The target was a DUF6471 domain-containing protein from Sphingomonadales.

Target sequence: MSQKGDKLAARILRAEMVRREVSYADLSELLAAEGIEASEASIRNKVSRGSFTADFFLSALAVMNVETLRLTE

Starting minibinder sequence: MKKIEEILEELRKDVGDEEFSEYQEVFDEVLSKPSEKIEEMMNKIYKLFLKDKKMGKRNLKLVLKLMVKNVKKYLQ

Predicted structure:
Amino acid sequence: MSQKGDKLAARILRAEMVRREVSYADLSELLAAEGIEASEASIRNKVSRGSFTADFFLSALAVMNVETLRLTE
Amino acid sequence: MKKIEEILEELRKDVGDEEFSEYQEVFDEVLSKPSEKIEEMMNKIYKLFLKDKKMGKRNLKLVLKLMVKNVKKYLQ
């Protein structure tokens, strides 16, 4: 069993997506515009498992214009 | 938990002296007025993006900017 992935990172990403009304399909399109290939299904799986890389996490935050983090765990 | 100085040294090595120096004034203030809250914030960003992670140069610059913006909130 994995170390539970990055539960904090996944929670942050999901929360920012909800706050900004960004769907997985929307995020896929935003990432593609920056040259990052990730399908809606792949993103959904990565986020649900917390199995994404830090590089992916930061890219997702960047395309959503997340400038500050809510790090209250 | 890493000390502020250690996090900044790793960040400087990762992003390069030129990029790091753009924000040297902010980091100097952090070092002169360390607080538990700033240290905690920097450690969370370190853990999320830097600790045992591979990151491209563009995203390292974004981490640098993210760090600066978040610690500035607590310097006020």
């Amino acid at each position: 069993m994995s170390q539970k992935g990055d539960k904090l990172a996944a929670r942050i990403l999901r929360a920012e997506m909800v706050r900004r009304e960004v769907s997985y399909a929307d995020l896929s399109e935003l990432l593609a515009a920056e040259g990052i290939e990730a399908s809606e299904a792949s993103i959904r799986n990565k986020v649900s498992r917390g199995s994404f890389t830090a590089d992916f996490f930061l890219s997702a935050l960047a395309v959503m214009n997340v400038e500050t983090l809510r790090l209250t765990e | 938990m890493k000390k502020i100085e250690e996090i900044l040294e790793e960040l400087r090595k990762d992003v390069g002296d030129e990029e790091f120096s753009e924000y040297q004034e902010v980091f100097d203030e952090v070092l002169s007025k360390p607080s538990e809250k700033i240290e905690e914030m920097m450690n969370k960003i370190y853990k999320l993006f830097l600790k045992d992670k591979k990151m491209g140069k563009r995203n390292l610059k974004l981490v640098l900017k993210l760090m600066v913006k978040n610690v500035k909130k607590y310097l006020q």

All structures and outcomes were computed rather than measured, with each effect judged by comparing predicted interfaces.

The first mutant, R58K, had weaker predicted binding than the starting design. Arg58, in helix 4 of the binder, had made no consistent contact with the target, and the lysine variant could not be placed reliably. The positive charge was preserved, and the contacts did not explain the loss.

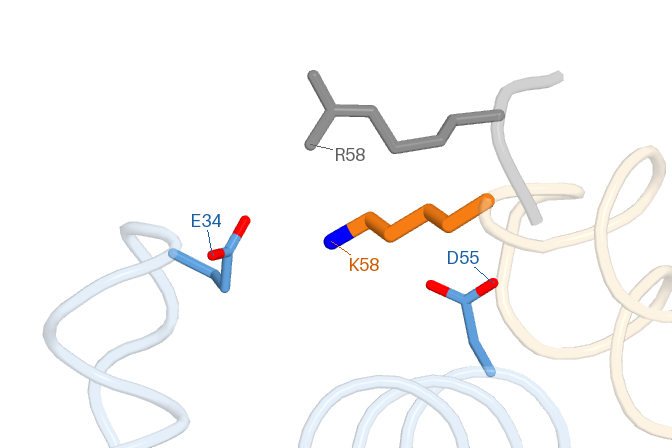
R58K overlaid on the earlier pose near target Glu34 and Asp55, with the old side chain in gray, the new one in orange and target residues in blue. Throughout, dashed lines are the polar contacts of just the one model drawn; some don't hold up in repeat predictions, and the text doesn't count them.

F49L, in helix 3, was predicted to be beneficial and was carried forward. Like the phenylalanine, the leucine lay against target Phe57 and Leu58. Elsewhere, binder Ile45 gained contact with target Leu69, and binder Leu66 replaced Asn70 against target Thr68. Binder Lys44 lost its hydrogen bond to the backbone of target Leu71, and binder Met55 left target Ala54. The smaller side chain may have let the helices settle differently on the same hydrophobic patch.

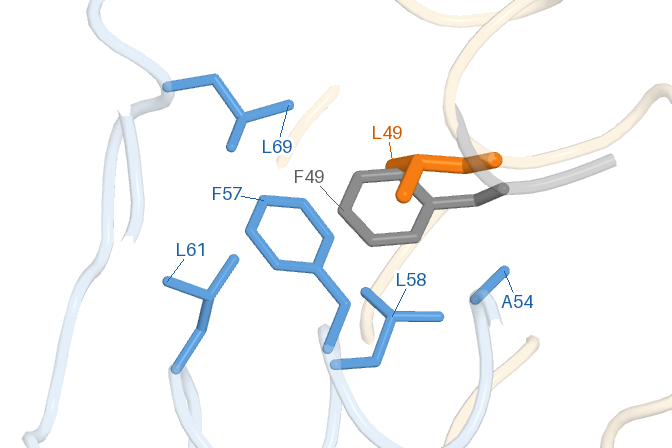
F49L beside target Phe57, Leu58 and Leu69.

L31K, in helix 2, came out far behind the best design so far in the prediction. Binder Leu31 had no regular partner on the target, yet the mutant lacked a reliable binding mode. A charge in place of a hydrophobic side chain may have disturbed the binder's own fold.

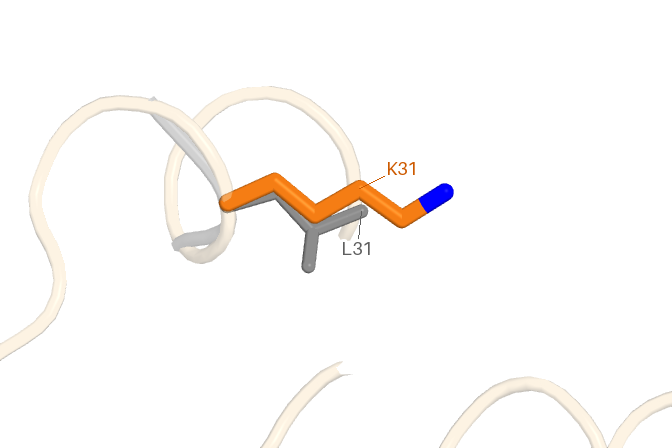
L31K overlaid on the earlier pose, with no target residue close enough to show.

The double mutant L48V/N70Q gave a large predicted loss. In helix 3, binder Leu48 had nestled against target Leu8, Ala9 and Phe57, while Asn70 in helix 4 had hydrogen-bonded to the backbone of target Leu69. The mutant's contacts were uncertain. Valine may have been too short to fill the patch, or glutamine too long to keep the bond, but their effects were not separated.

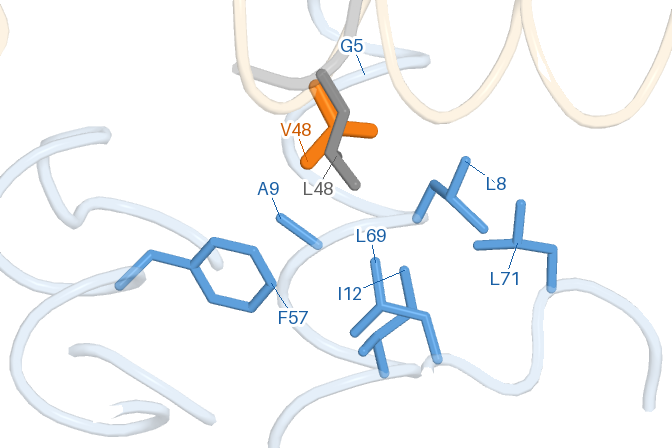
L48V among target Leu8, Ala9, Ile12 and Phe57.

With D52A/K61E, predicted binding was much weaker. Binder Asp52, in the loop between helices 3 and 4, had only grazed target Ser2, and binder Lys61 in helix 4 had no lasting target contact. No dependable complex emerged, and these sparse contacts did not account for the result.

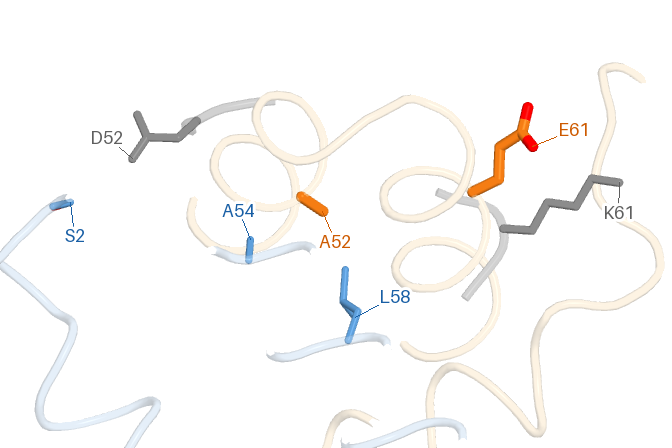
D52A/K61E overlaid on the earlier pose, with target Ser2, Ala54 and Leu58.

L49I/N70A was predicted to be strongly deleterious. Binder Leu49 had covered target Phe57 and Leu58, and binder Asn70 had bonded to the backbone of target Leu69, whereas the mutant found no well-defined position. Alanine cannot form a side-chain hydrogen bond, and isoleucine branches closer to the backbone than leucine, so either substitution could have been responsible.

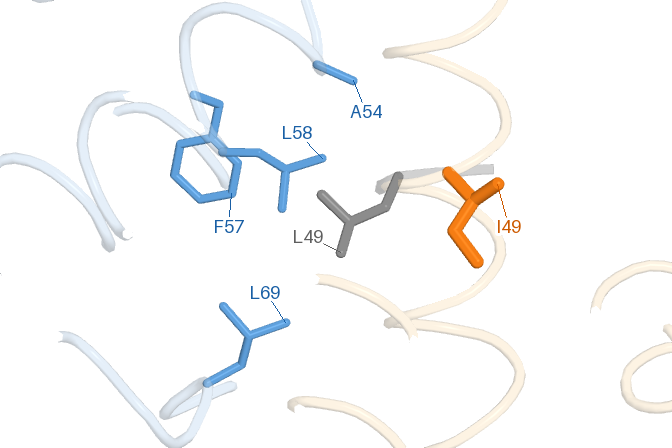
L49I overlaid on the earlier pose, facing target Phe57 and Leu58.

N59L/L66F, which altered helix 4, was expected to be a much weaker binder. Binder Asn59 had hydrogen-bonded to target Asp55 and Ser59, and binder Leu66 had rested along target Glu67, Thr68 and Leu69. The new contacts could not be assigned. Leucine would forfeit the side-chain hydrogen bonds, and phenylalanine might crowd the target loop.

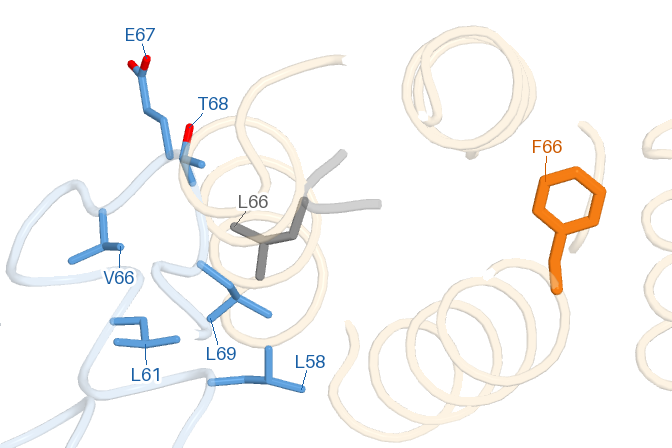
L66F overlaid on the earlier pose, beside target Glu67, Thr68 and Leu69.

V68A, also in helix 4, produced a large predicted gain and joined F49L in the best design so far. Neither valine nor alanine engaged the target consistently, although nearby binder Asn70 regained contact with target Thr68. Alanine favors helices more than valine does, so the substitution may have steadied the segment that met the target loop.

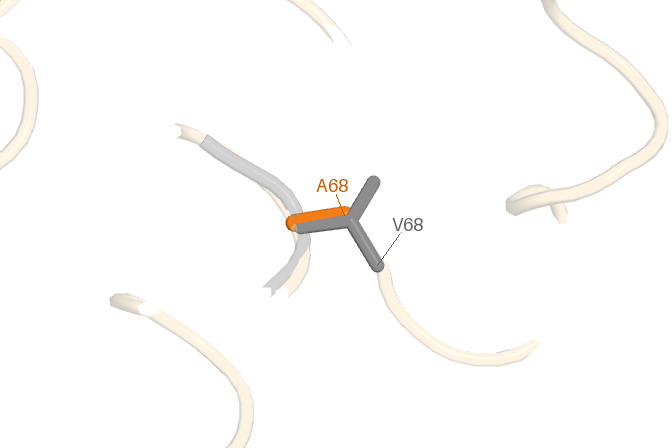
V68A, with no target residue near enough to draw.

Predicted binding fell sharply with I45E/N59L. Binder Ile45, in helix 3, had leaned on target Leu69 and Leu71, a hydrophobic setting probably ill suited to a carboxylate. N59L again removed the amide that bonded to target Asp55 and Ser59, and the complex was not reliably modelled. Both mutants containing N59L thus fared poorly, although neither isolated it.

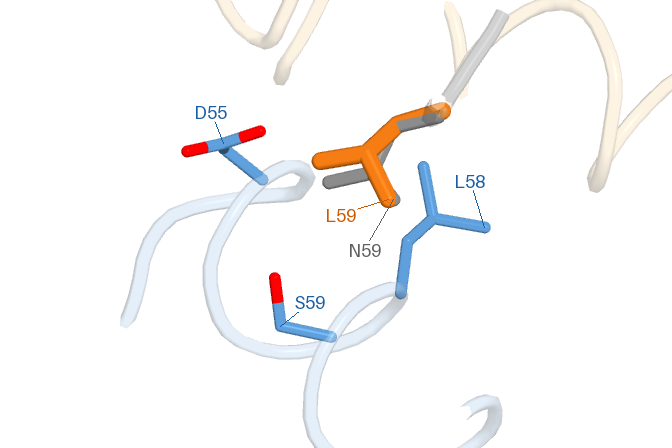
N59L overlaid on the earlier pose, with target Asp55, Leu58 and Ser59.

R58K, now made in the F49L/V68A background, was predicted to be neutral and was not retained. Arginine and lysine each just brushed target Glu34, and a new contact between binder Met41 and target Leu71 brought no evident advantage. The contrast with the first mutant suggested that this substitution depended on the surrounding sequence.

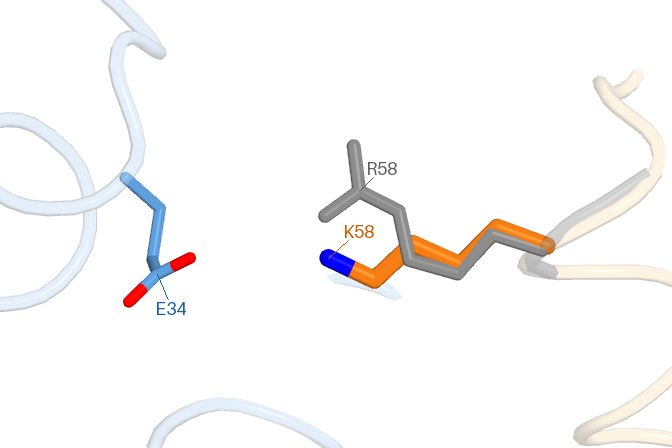
R58K near target Glu34.

The loop mutant M55K/G56K finished far behind in the prediction. Binder Met55 had lain across target Asp55 and Leu58, with binder Gly56 in marginal contact with that aspartate. Although lysines might seem suited to an acidic neighbor, the mutant had no convincing placement. Losing the methionine's packing or the glycine's backbone freedom may have outweighed any attraction.

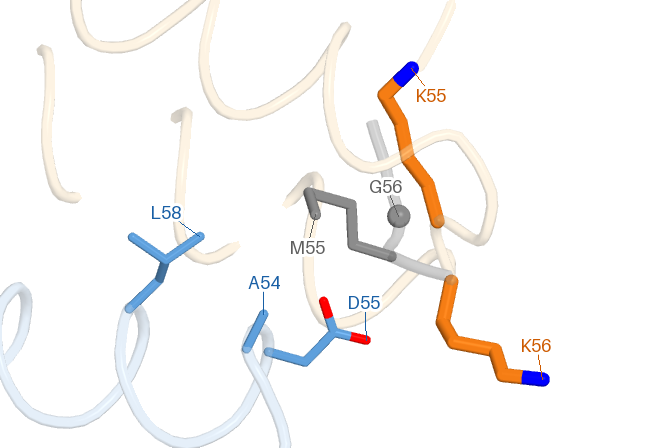
M55K/G56K beside target Ala54, Asp55 and Leu58.

E22K, in helix 2, left predicted binding essentially unchanged and was not kept. Neither glutamate nor lysine made a persistent target contact, consistent with a charge reversal outside the interface being tolerated in this background.

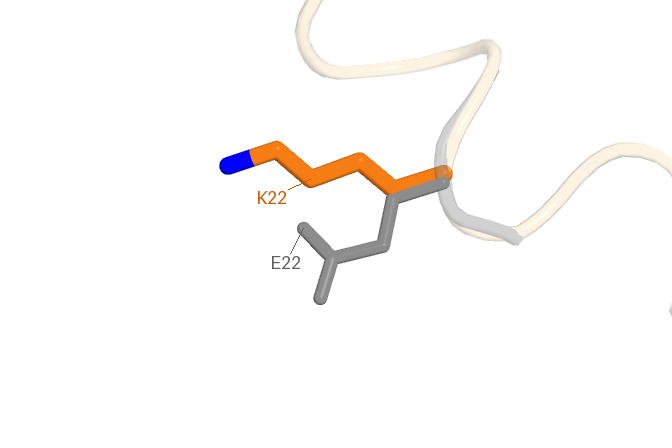
E22K, with no target residue close enough to appear.

I38L/R58K came out ahead in the prediction and became the best design so far. Binder position 38, in helix 3, had no stable target contact with either side chain, but Lys58 formed a salt bridge with target Glu34, which the arginine had only skimmed. Because R58K alone had been neutral in the same background, the gain appeared to require I38L, either by itself or together with the lysine. Altered packing within the binder may have helped align the charged pair.

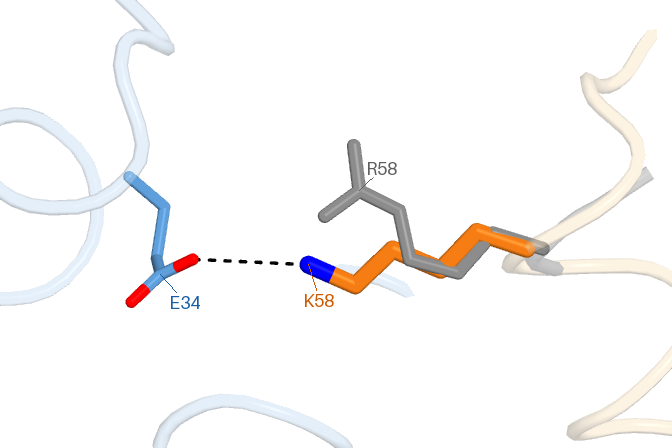
R58K in the I38L/R58K mutant, with target Glu34.

K37E, in helix 3, was predicted to be neutral and was not adopted. Binder position 37 had no regular contact with the target before or after the substitution, so the reversal removed no direct interaction.

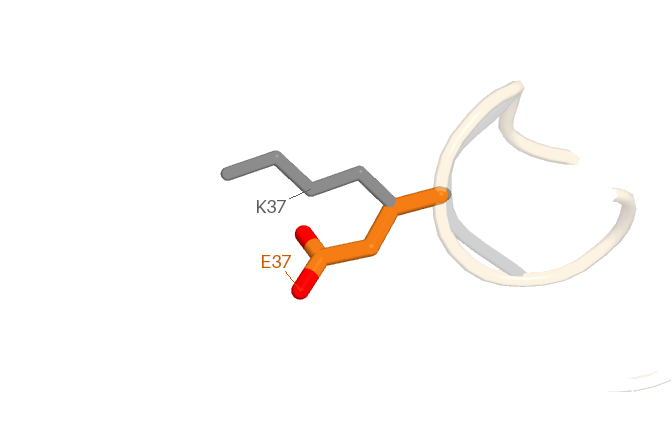
K37E, with no target residue within drawing range.

For N70V, the predicted loss was large. Binder Asn70 had fitted against target Thr68 and Leu69 and hydrogen-bonded to the latter's backbone, whereas the valine mutant could not be positioned with confidence. Valine lacks the amide for that bond and is a modest helix former. This single substitution, consistent with the double mutants carrying glutamine or alanine here, suggested that both the polarity and the reach of asparagine mattered.

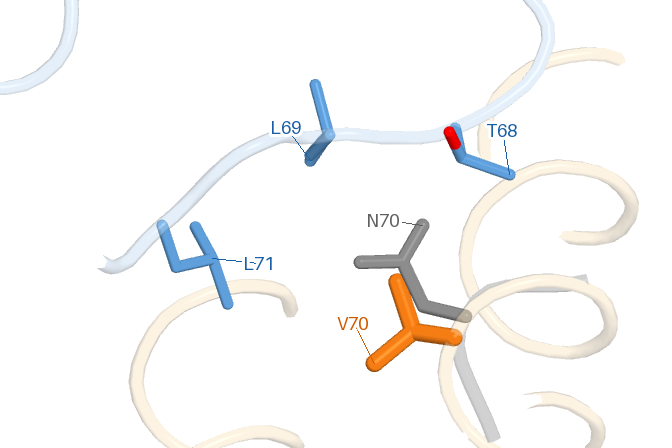
N70V overlaid on the earlier pose, with target Thr68, Leu69 and Leu71.

E22K/K37E was expected to bind much more weakly than the best design so far. Neither position engaged the target steadily, before or after. Nevertheless, binder Ile45 parted from target Leu69, binder Leu48 left target Leu8, and binder Asn59 lost its hydrogen bond to the backbone of target Asp55. Since K37E alone had been neutral, E22K or the combination probably disturbed the interface indirectly.

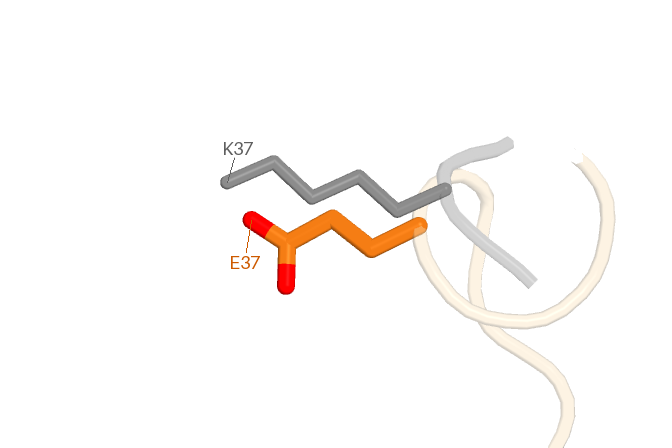
K37E in the E22K/K37E mutant, with no target residue near enough to show.

E22K alone, in the background that now included I38L/R58K, was predicted to be strongly deleterious. Position 22 still had no consistent target partner. Binder Asp52 gained a hydrogen bond to the backbone of target Ala54, while binder Met55 and Leu66 lost contact with target Asp55 and Thr68, respectively. E22K was therefore sufficient for a large predicted loss here, although the contacts did not reveal why it had been tolerated earlier.

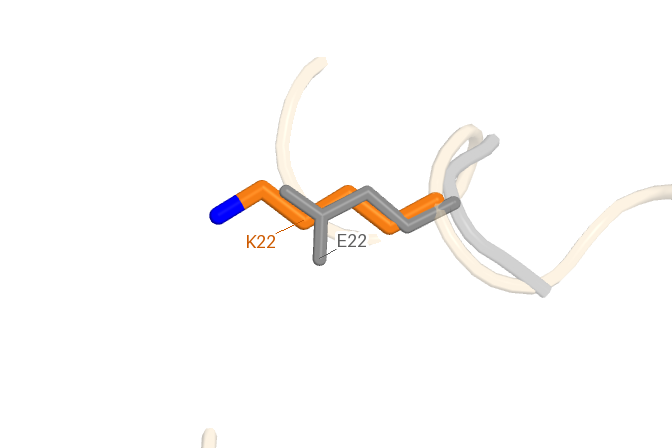
E22K, without any target residue close enough to draw.

The best design overall carried I38L/F49L/R58K/V68A. Its interface was modelled with confidence, and its predicted binding was much stronger than that of the starting design.

Final sequence: MKKIEEILEELRKDVGDEEFSEYQEVFDEVLSKPSEKLEEMMNKIYKLLLKDKKMGKKNLKLVLKLMAKNVKKYLQ

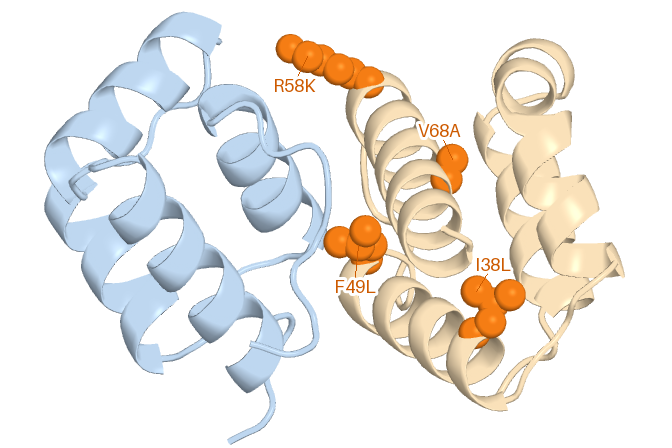
The final complex, with the target in pale blue, the binder in pale orange and the I38L/F49L/R58K/V68A side chains as orange spheres.

Taken together, the predictions favored an aliphatic binding face supported by well-placed polar groups. On binder helix 3, Ile45 covered target Leu69 and Leu71, Leu48 met target Leu8, Ala9 and Phe57, and leucine was preferred to phenylalanine at position 49, against target Phe57 and Leu58. Binder Met55, Leu62 and Val63 also gathered around target Leu58, and binder Leu66 followed the target loop from Glu67 to Leu69. Short amides suited binder positions 59 and 70, the first bonding to target Asp55 and Ser59 and the second to the backbone of target Leu69. Binder Lys58 and Lys69 paired with target Glu34 and Glu67, respectively.

Away from the interface, the predictions favored binder Ala68, Leu31 and, alongside Lys58, Leu38. They argued against valine at position 70, lysine at 31 and, in the final background, lysine at 22. On the less specific evidence of double mutants, they also discouraged adding charge at binder positions 45, 55 and 56, reshaping the leucines at 48, 49 and 66, replacing Asn59, or combining D52A with K61E.